# Substitutions in a minibinder against a bacterial nucleotidyltransferase domain

A helix-borne phenylalanine stands out among the many acidic side chains at this site on the target, a bacterial polymerase beta nucleotidyltransferase domain-containing protein.

Target sequence: MTPILDLTPTQQALLMQLMQQFIPGIRVWAFGSRVKGNARPSSDLDLVVFSKPSQRSQVFALQEALEESNLPFNVDLLIWDEIPDNFKTTIQNGFIELGVNAARKR

Starting 66-residue minibinder: NLEKKKRELNEKIDNSKIKDQEFKAALKRIVKKAIEHAASKESGAAKMRIVRIVTRIVPKLIRIAQ

A model of the two together, with the target as the first chain:
């Protein structure tokens, strides 16, 4: 299985830019319909971030920036430590880690 | 009104079918932190943006946890 994140190149570039600006170095997973291959253009983008409590303000800032962006869908950004355990299992069954390129594989 | 929105979200959590009482408390802490963050903003537009975000996210977490 090779999941593909259903975003246009422009949308992905904007997302990666904002992640780097506001939460550099914090792991982010995409999940949901845009990973499963059944997304519509207006489907939400579901993200989860692995932030520490001390980074909550950075996460809010990213959420605000995404809300102000011209993306044609909502971005629902969750924090891993704030979601129910059974939902963590659901996410682990279908995600793509963002902000990762050839460097992370090393 | 931030306090009114906080009350509305907390009532939605309390009236939910979530069985895990610790997760209900965690959701209320999320609402509290979001409302405190909104209160710290100087602009009404920034406050409303945060309110819009939390008002969308909390019902989603409730549905997931039920």
């Amino acid at each position: 299985m090779t999941p593909i994140l259903d975003l246009t190149p422009t949308q992905q570039a904007l997302l990666m830019q904002l992640m780097q600006q506001f939460i550099p170095g914090i792991r982010v997973w995409a999940f949901g319909s845009r990973v499963k291959g059944n997304a519509r253009p207006s489907s939400d983008l579901d993200l989860v971030v692995f932030s520490k409590p001390s980074q909550r303000s950075q996460v809010f800032a990213l959420q605000e920036a995404l809300e102000e962006s011209n993306l044609p869908f909502n971005v629902d950004l969750l924090i891993w430590d704030e979601i129910p355990d059974n939902f963590k299992t659901t996410i682990q069954n279908g995600f793509i880690e963002l902000g990762v390129n050839a460097a992370r594989k090393r | 009104n931030l306090e009114k929105k906080k009350r509305e979200l907390n009532e939605k959590i309390d009236n939910s079918k979530i069985k895990d009482q610790e997760f209900k408390a965690a959701l209320k802490r999320i609402v509290k932190k979001a409302i405190e963050h909104a209160a710290s903003k100087e602009s009404g537009a920034a406050k409303m943006r945060i309110v819009r975000i939390v008002t969308r996210i909390v019902p989603k977490l409730i549905r997931i946890a039920q």

That phenylalanine, target Phe60, meets the binder's helix 2, while helix 3 runs along target Glu64, Glu67, Glu68 and Asp76. Each trial modifies the parent, meaning the best binder so far. All structures and effects come from computational modelling of the interface, without experimental confirmation.

## 1. Lys41His + Leu61Phe

Loop residue Lys41 forms a salt bridge with target Glu64, and Leu61 in helix 3 touches target Leu78. The predicted effect is negative. Phe61 additionally reaches target Phe87, but His41 makes no lasting contact, so the lost charge pair may outweigh the added packing.

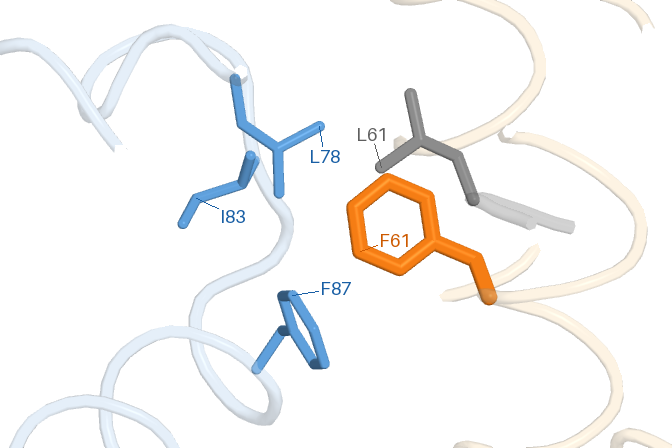
Leu61Phe, with the old side chain in gray, the new one in orange, and target Leu78, Ile83 and Phe87 in blue. Throughout, dashed lines are the polar contacts of just the one model drawn; the description keeps to bonds found in a majority of the models.

## 2. Ala34Leu + Arg56Asn

Ala34 in helix 2 rests against target Phe60. Binder Arg56 in helix 3 pairs with target Glu67 and Asp76, touches Asn74 and hydrogen-bonds to the Val75 backbone. The substitutions are predicted to destabilize the complex severely, and no reliable binding arrangement emerges. Short, neutral asparagine probably cannot sustain the arginine's network, though Leu34 may contribute.

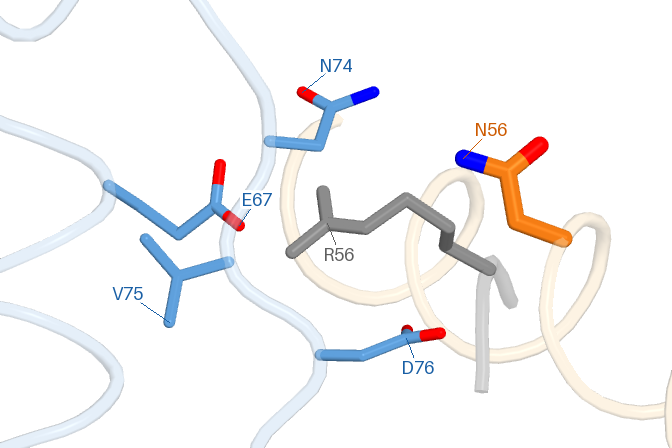
Binder Arg56Asn beside target Glu67, Asn74, Val75 and Asp76.

## 3. Ala34Met + Ile50Leu + Lys60Tyr

Ala34 touches target Phe60; in helix 3, Ile50 touches target Glu64 and Lys60 forms salt bridges with target Asp44, Asp46 and Asp76. This combination is predicted to be very damaging. The binder cannot be placed confidently. Removing positive charge from the aspartate cluster is a plausible cause, but is not tested alone.

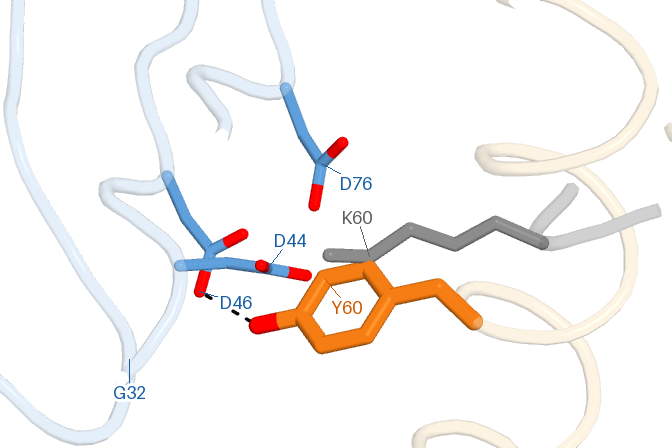
Lys60Tyr with target Asp44, Asp46 and Asp76.

## 4. Ala26Trp + Arg29Ser + Lys33Phe

In helix 2, Ala26 and Arg29 have no steady partners, and Lys33 grazes target Phe60. The substitutions are predicted to stabilize the complex and are carried forward.

Trp26 nestles against target Leu78, Glu82, Ile83, Pro84 and Phe87 and hydrogen-bonds to the Glu82 backbone. Phe33 lies against target Arg56 and Phe60, while Ser29 only brushes that arginine. Elsewhere, binder Glu22, Arg52 and Arg56 gain contacts, and Leu61 and Ile64 lose theirs. Covering a largely hydrophobic patch with an indole ring likely helps, although the credit cannot be divided.

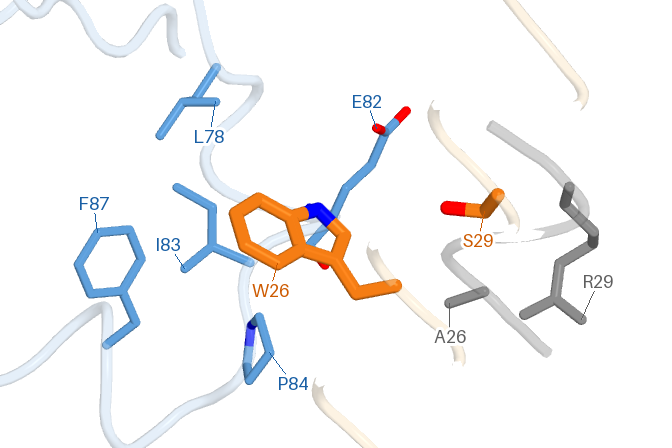
Ala26Trp + Arg29Ser with target Leu78, Glu82, Ile83, Pro84 and Phe87.

## 5. Asp20Ser

Loop residue Asp20 hydrogen-bonds to target Asn86. Serine is predicted to be tolerated, with no real gain, so the parent stays. The bond disappears, suggesting that it contributes little, perhaps because water can replace it.

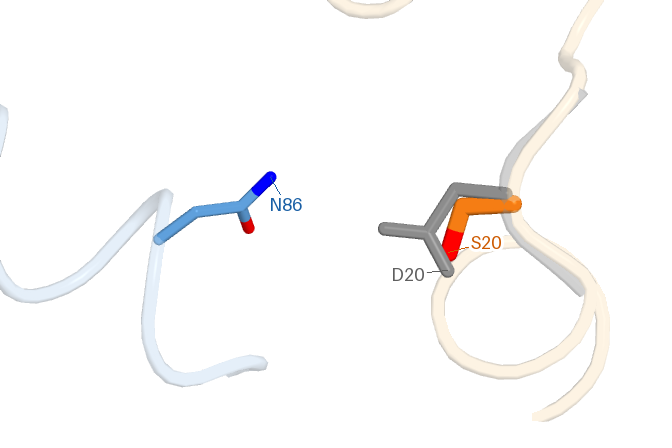
Asp20Ser near target Asn86.

## 6. Phe33Glu + Ala46Val

Phe33 contacts target Arg56 and Phe60, while Ala46 in helix 3 has no steady partner. The predicted effect is positive, and this becomes the parent. Glu33 forms a salt bridge with target Arg56, and Val46 skims target Glu64; binder Ala34 and Lys41 lose their contacts. Either the charge pairing or the larger side chain at 46 could account for the gain.

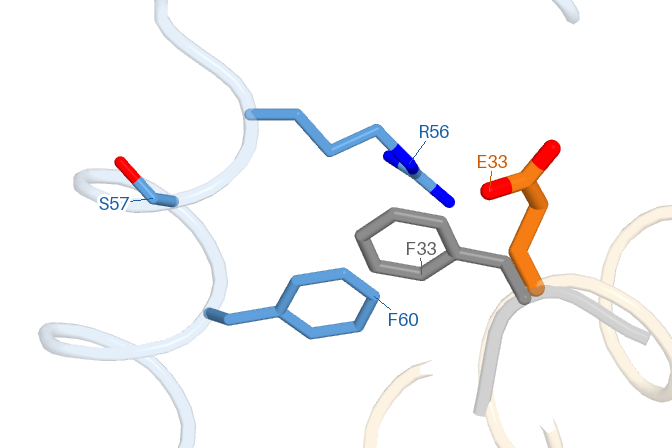
Phe33Glu with target Arg56, Ser57 and Phe60.

## 7. His37Leu

His37 in helix 2 leans on target Phe60 and hydrogen-bonds to target Glu64. Leucine is predicted to be severely damaging, leaving no dependable model of the complex. The position apparently needs more than hydrophobic bulk: histidine offers both a flat ring and a polar group.

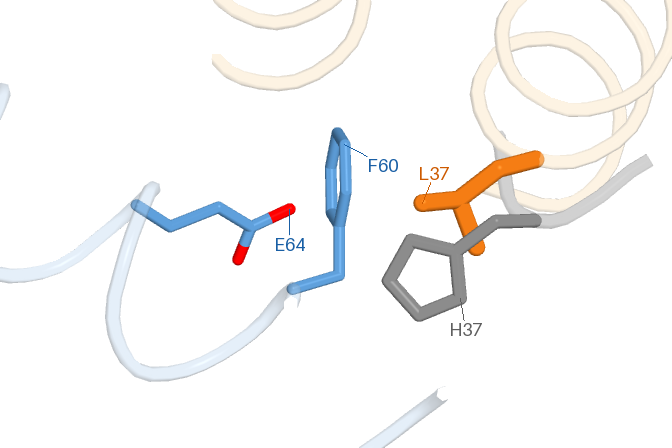
His37Leu beside target Phe60 and Glu64.

## 8. Arg49Pro

Arg49 in helix 3 lies along target Glu64, Glu67 and Glu68, forming a salt bridge with Glu64. The predicted effect is strongly negative. Pro49 touches only Glu64, although binder Ile50 now reaches target Phe60. Proline removes a complementary charge and probably also strains the helix.

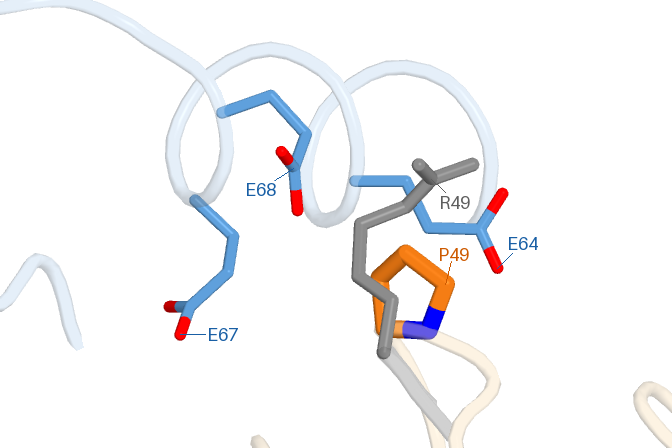
Arg49Pro with target Glu64, Glu67 and Glu68.

## 9. Trp26Met + Glu33Leu + Arg49Met

Trp26 covers the patch around target Ile83, Glu33 pairs with target Arg56, and Arg49 spans the target's helical glutamates. Together the substitutions are predicted to destabilize the complex greatly. New contacts cannot be assigned reliably, but losing the indole and both charges offers several possible causes.

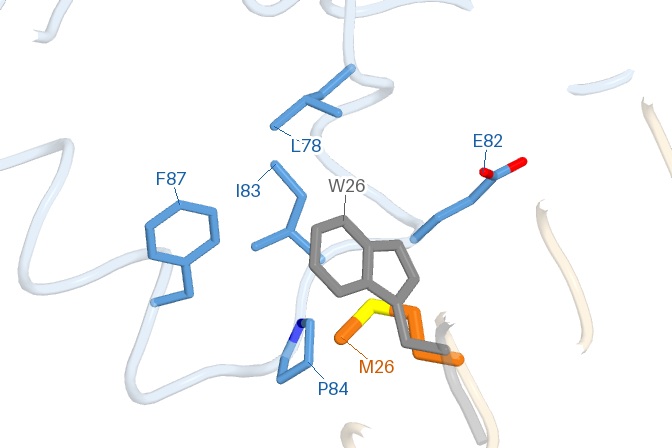
Trp26Met, with the variant laid onto the parent's pose, beside target Leu78, Glu82, Ile83, Pro84 and Phe87.

## 10. Glu22Arg + Glu33Ala

Glu22 in helix 2 touches target Pro84, and Glu33 pairs with target Arg56. The predicted effect is neutral, and the parent is retained. Arg22 grazes Pro84, while Ala33 lightly meets target Arg56 and Phe60. The salt bridge therefore seems dispensable, unless Arg22 compensates.

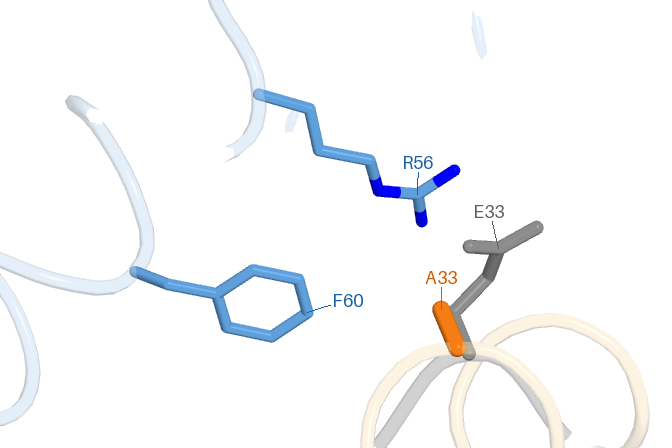
Glu33Ala with target Arg56 and Phe60.

## 11. Ala34Asn

Ala34 has no persistent target contact in this parent. Asparagine is predicted to be advantageous and is kept. It makes only faint contact with target Arg56, Phe60 and Gln63, too little to explain the gain.

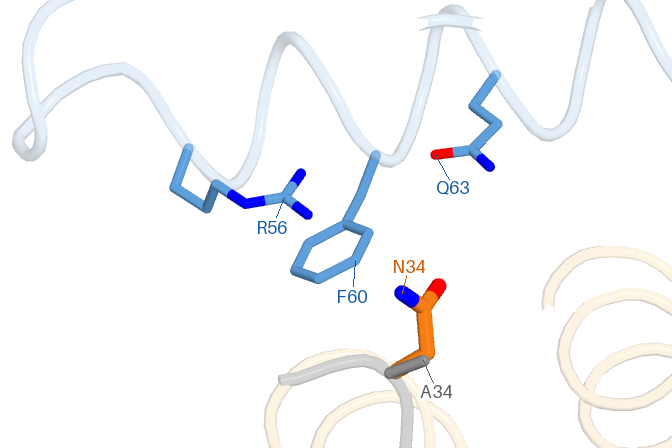
Ala34Asn near target Arg56, Phe60 and Gln63.

## 12. Glu33Ser + His37Arg

Glu33 pairs with target Arg56 but sits near the like-charged target Glu82; His37 engages target Phe60 and Glu64. Here the predicted effect is negative. Ser33 scarcely reaches target Arg56, while Arg37 keeps the Phe60 contact and forms a salt bridge with Glu64. Since alanine at 33 appears tolerated, a poorer fit of arginine at 37 is the likelier cause.

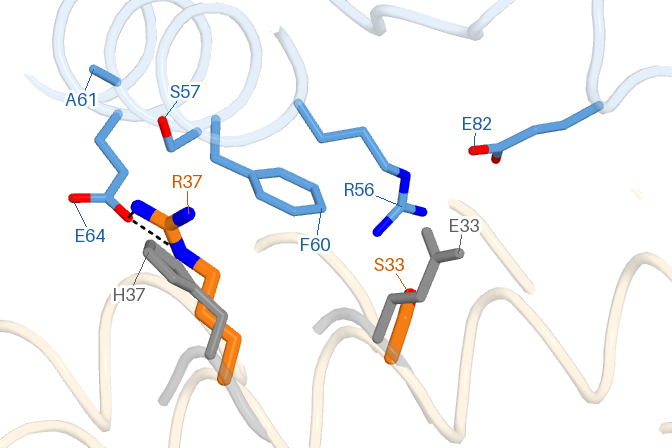
Glu33Ser + His37Arg with target Arg56, Phe60, Glu64 and Glu82.

## 13. Glu22Phe + Glu33Arg

Glu22 contacts target Pro84, and Glu33 lies by target Arg56 and Glu82. The pair is predicted to be damaging. Phe22 only brushes Pro84, and binder Ile50 loses target Glu64. Arg33 forms a salt bridge with Glu82 and touches target Phe60 and Arg56, where repulsion between the arginines may offset the new bridge.

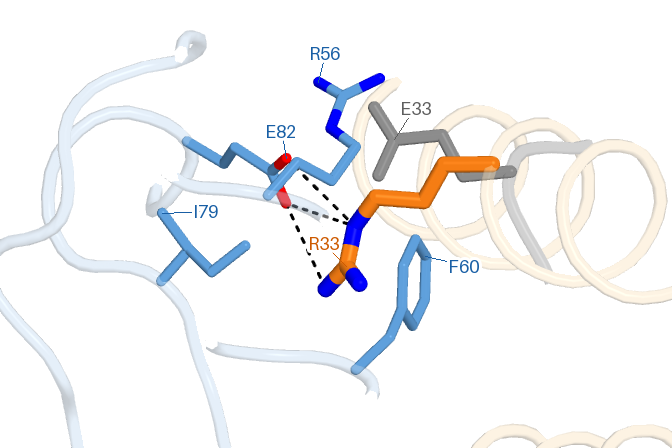
Glu33Arg with target Arg56, Phe60, Ile79 and Glu82.

## 14. His37Asn + Ile53Asn + Lys60Arg

His37 engages target Phe60 and Glu64, Ile53 in helix 3 touches target Gln63 and Glu67, and Lys60 meets the target's aspartate cluster. The predicted effect is large and negative. Arg60 preserves the salt bridges, but Asn37 loses the Glu64 hydrogen bond, Asn53 loses Gln63, and binder Arg49, Arg52 and Arg56 each shed contact. This points tentatively to the asparagines.

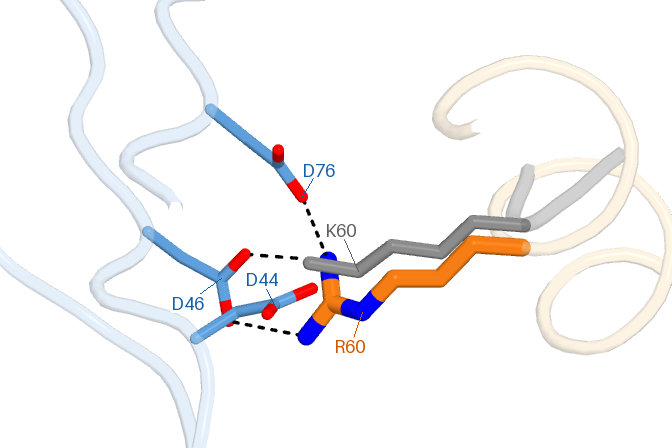
Lys60Arg beside target Asp44, Asp46 and Asp76.

## 15. Trp26Tyr + Arg52Asn

Trp26 occupies the target's hydrophobic patch, and Arg52 in helix 3 pairs with target Glu67. These substitutions are predicted to destabilize the complex sharply. Tyr26 retains target Glu82, Ile83 and Pro84 but loses Leu78, Phe87 and the backbone hydrogen bond. Asn52 has no steady partner, and binder Arg49 loses packing. Both helices probably suffer.

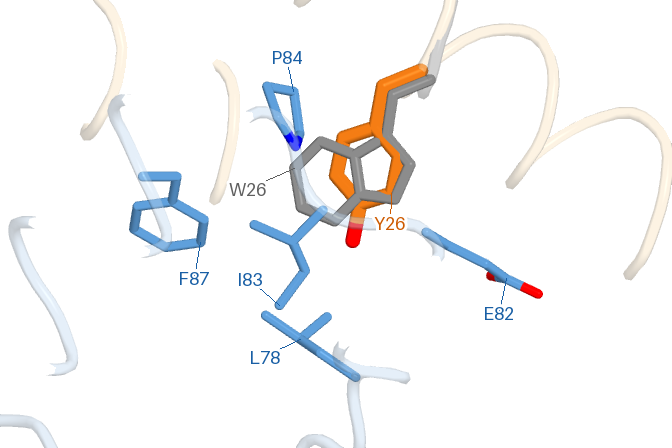
Trp26Tyr with target Leu78, Glu82, Ile83, Pro84 and Phe87.

## 16. Trp26Phe + Ile50Lys

Trp26 hydrogen-bonds to the target Glu82 backbone within its patch, and Ile50 rests against target Glu64. The variant is predicted to be highly damaging, and its placement is uncertain. Phenylalanine is smaller and cannot donate that bond, which may matter, as may losing isoleucine's branched shape.

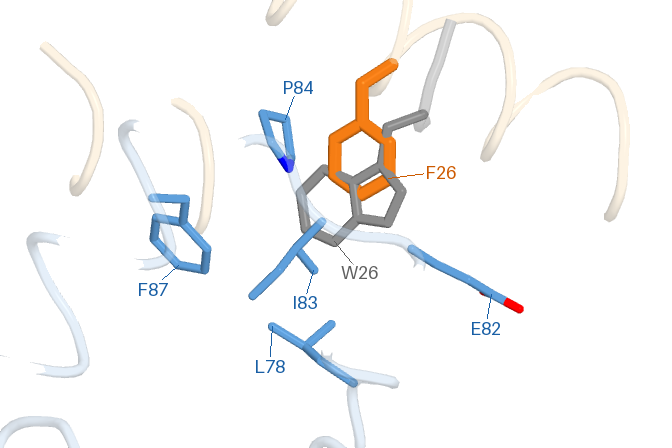
Trp26Phe beside target Leu78, Glu82, Ile83, Pro84 and Phe87.

## 17. Asn34Met + Arg49Asn + Ile50Arg

Asn34 skims target Arg56, Phe60 and Gln63; Arg49 pairs with target Glu64 and Glu68 and touches Glu67; Ile50 contacts Glu64. The predicted effect is severely negative, with no trustworthy bound arrangement. Arginine at 50 may be unable to stand in for Arg49, though methionine at 34 could also interfere.

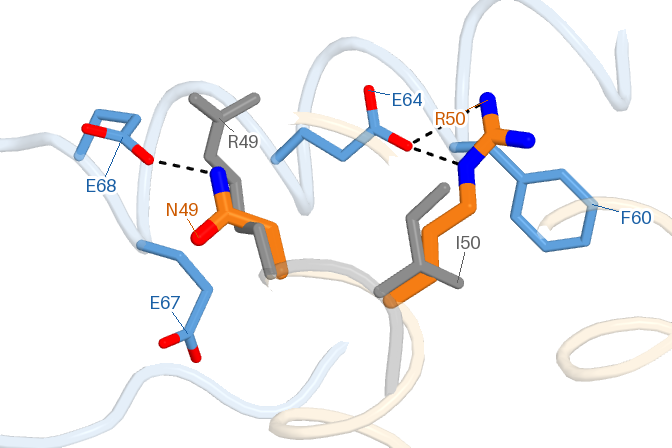
Arg49Asn + Ile50Arg with target Phe60, Glu64, Glu67 and Glu68.

## The resulting design and the target's preferences

The best design comes from trial 11 and carries Ala26Trp + Arg29Ser + Lys33Glu + Ala34Asn + Ala46Val. Its interface is confidently modelled and predicted to be far more favorable than the starting one.

Final sequence: NLEKKKRELNEKIDNSKIKDQEFKAWLKSIVKENIEHAASKESGAVKMRIVRIVTRIVPKLIRIAQ

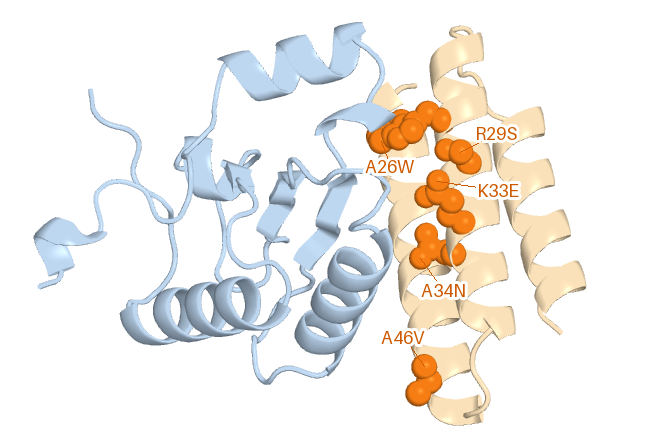
The final complex, with the target pale blue, the binder pale orange, and side chains that differ from the start as orange spheres.

On binder helix 2, the predictions favor tryptophan at 26, reaching from target Leu78 to Phe87 with a backbone hydrogen bond, and histidine at 37 against target Phe60 and Glu64. Asparagine is preferred over alanine at 34, while the polar contacts at 20 and 33 appear optional.

On helix 3, they favor long, positive side chains facing the target's acids: Arg49, Arg52, Arg56 and Lys60, with Ile50 and Ile53 supplying packing. Of these, only position 49 is varied alone, so the others rest on contacts and combined substitutions.

The clearest things to avoid are leucine at 37 and proline at 49. The predictions also disfavor combinations that shrink Trp26 or strip positive charge from helix 3.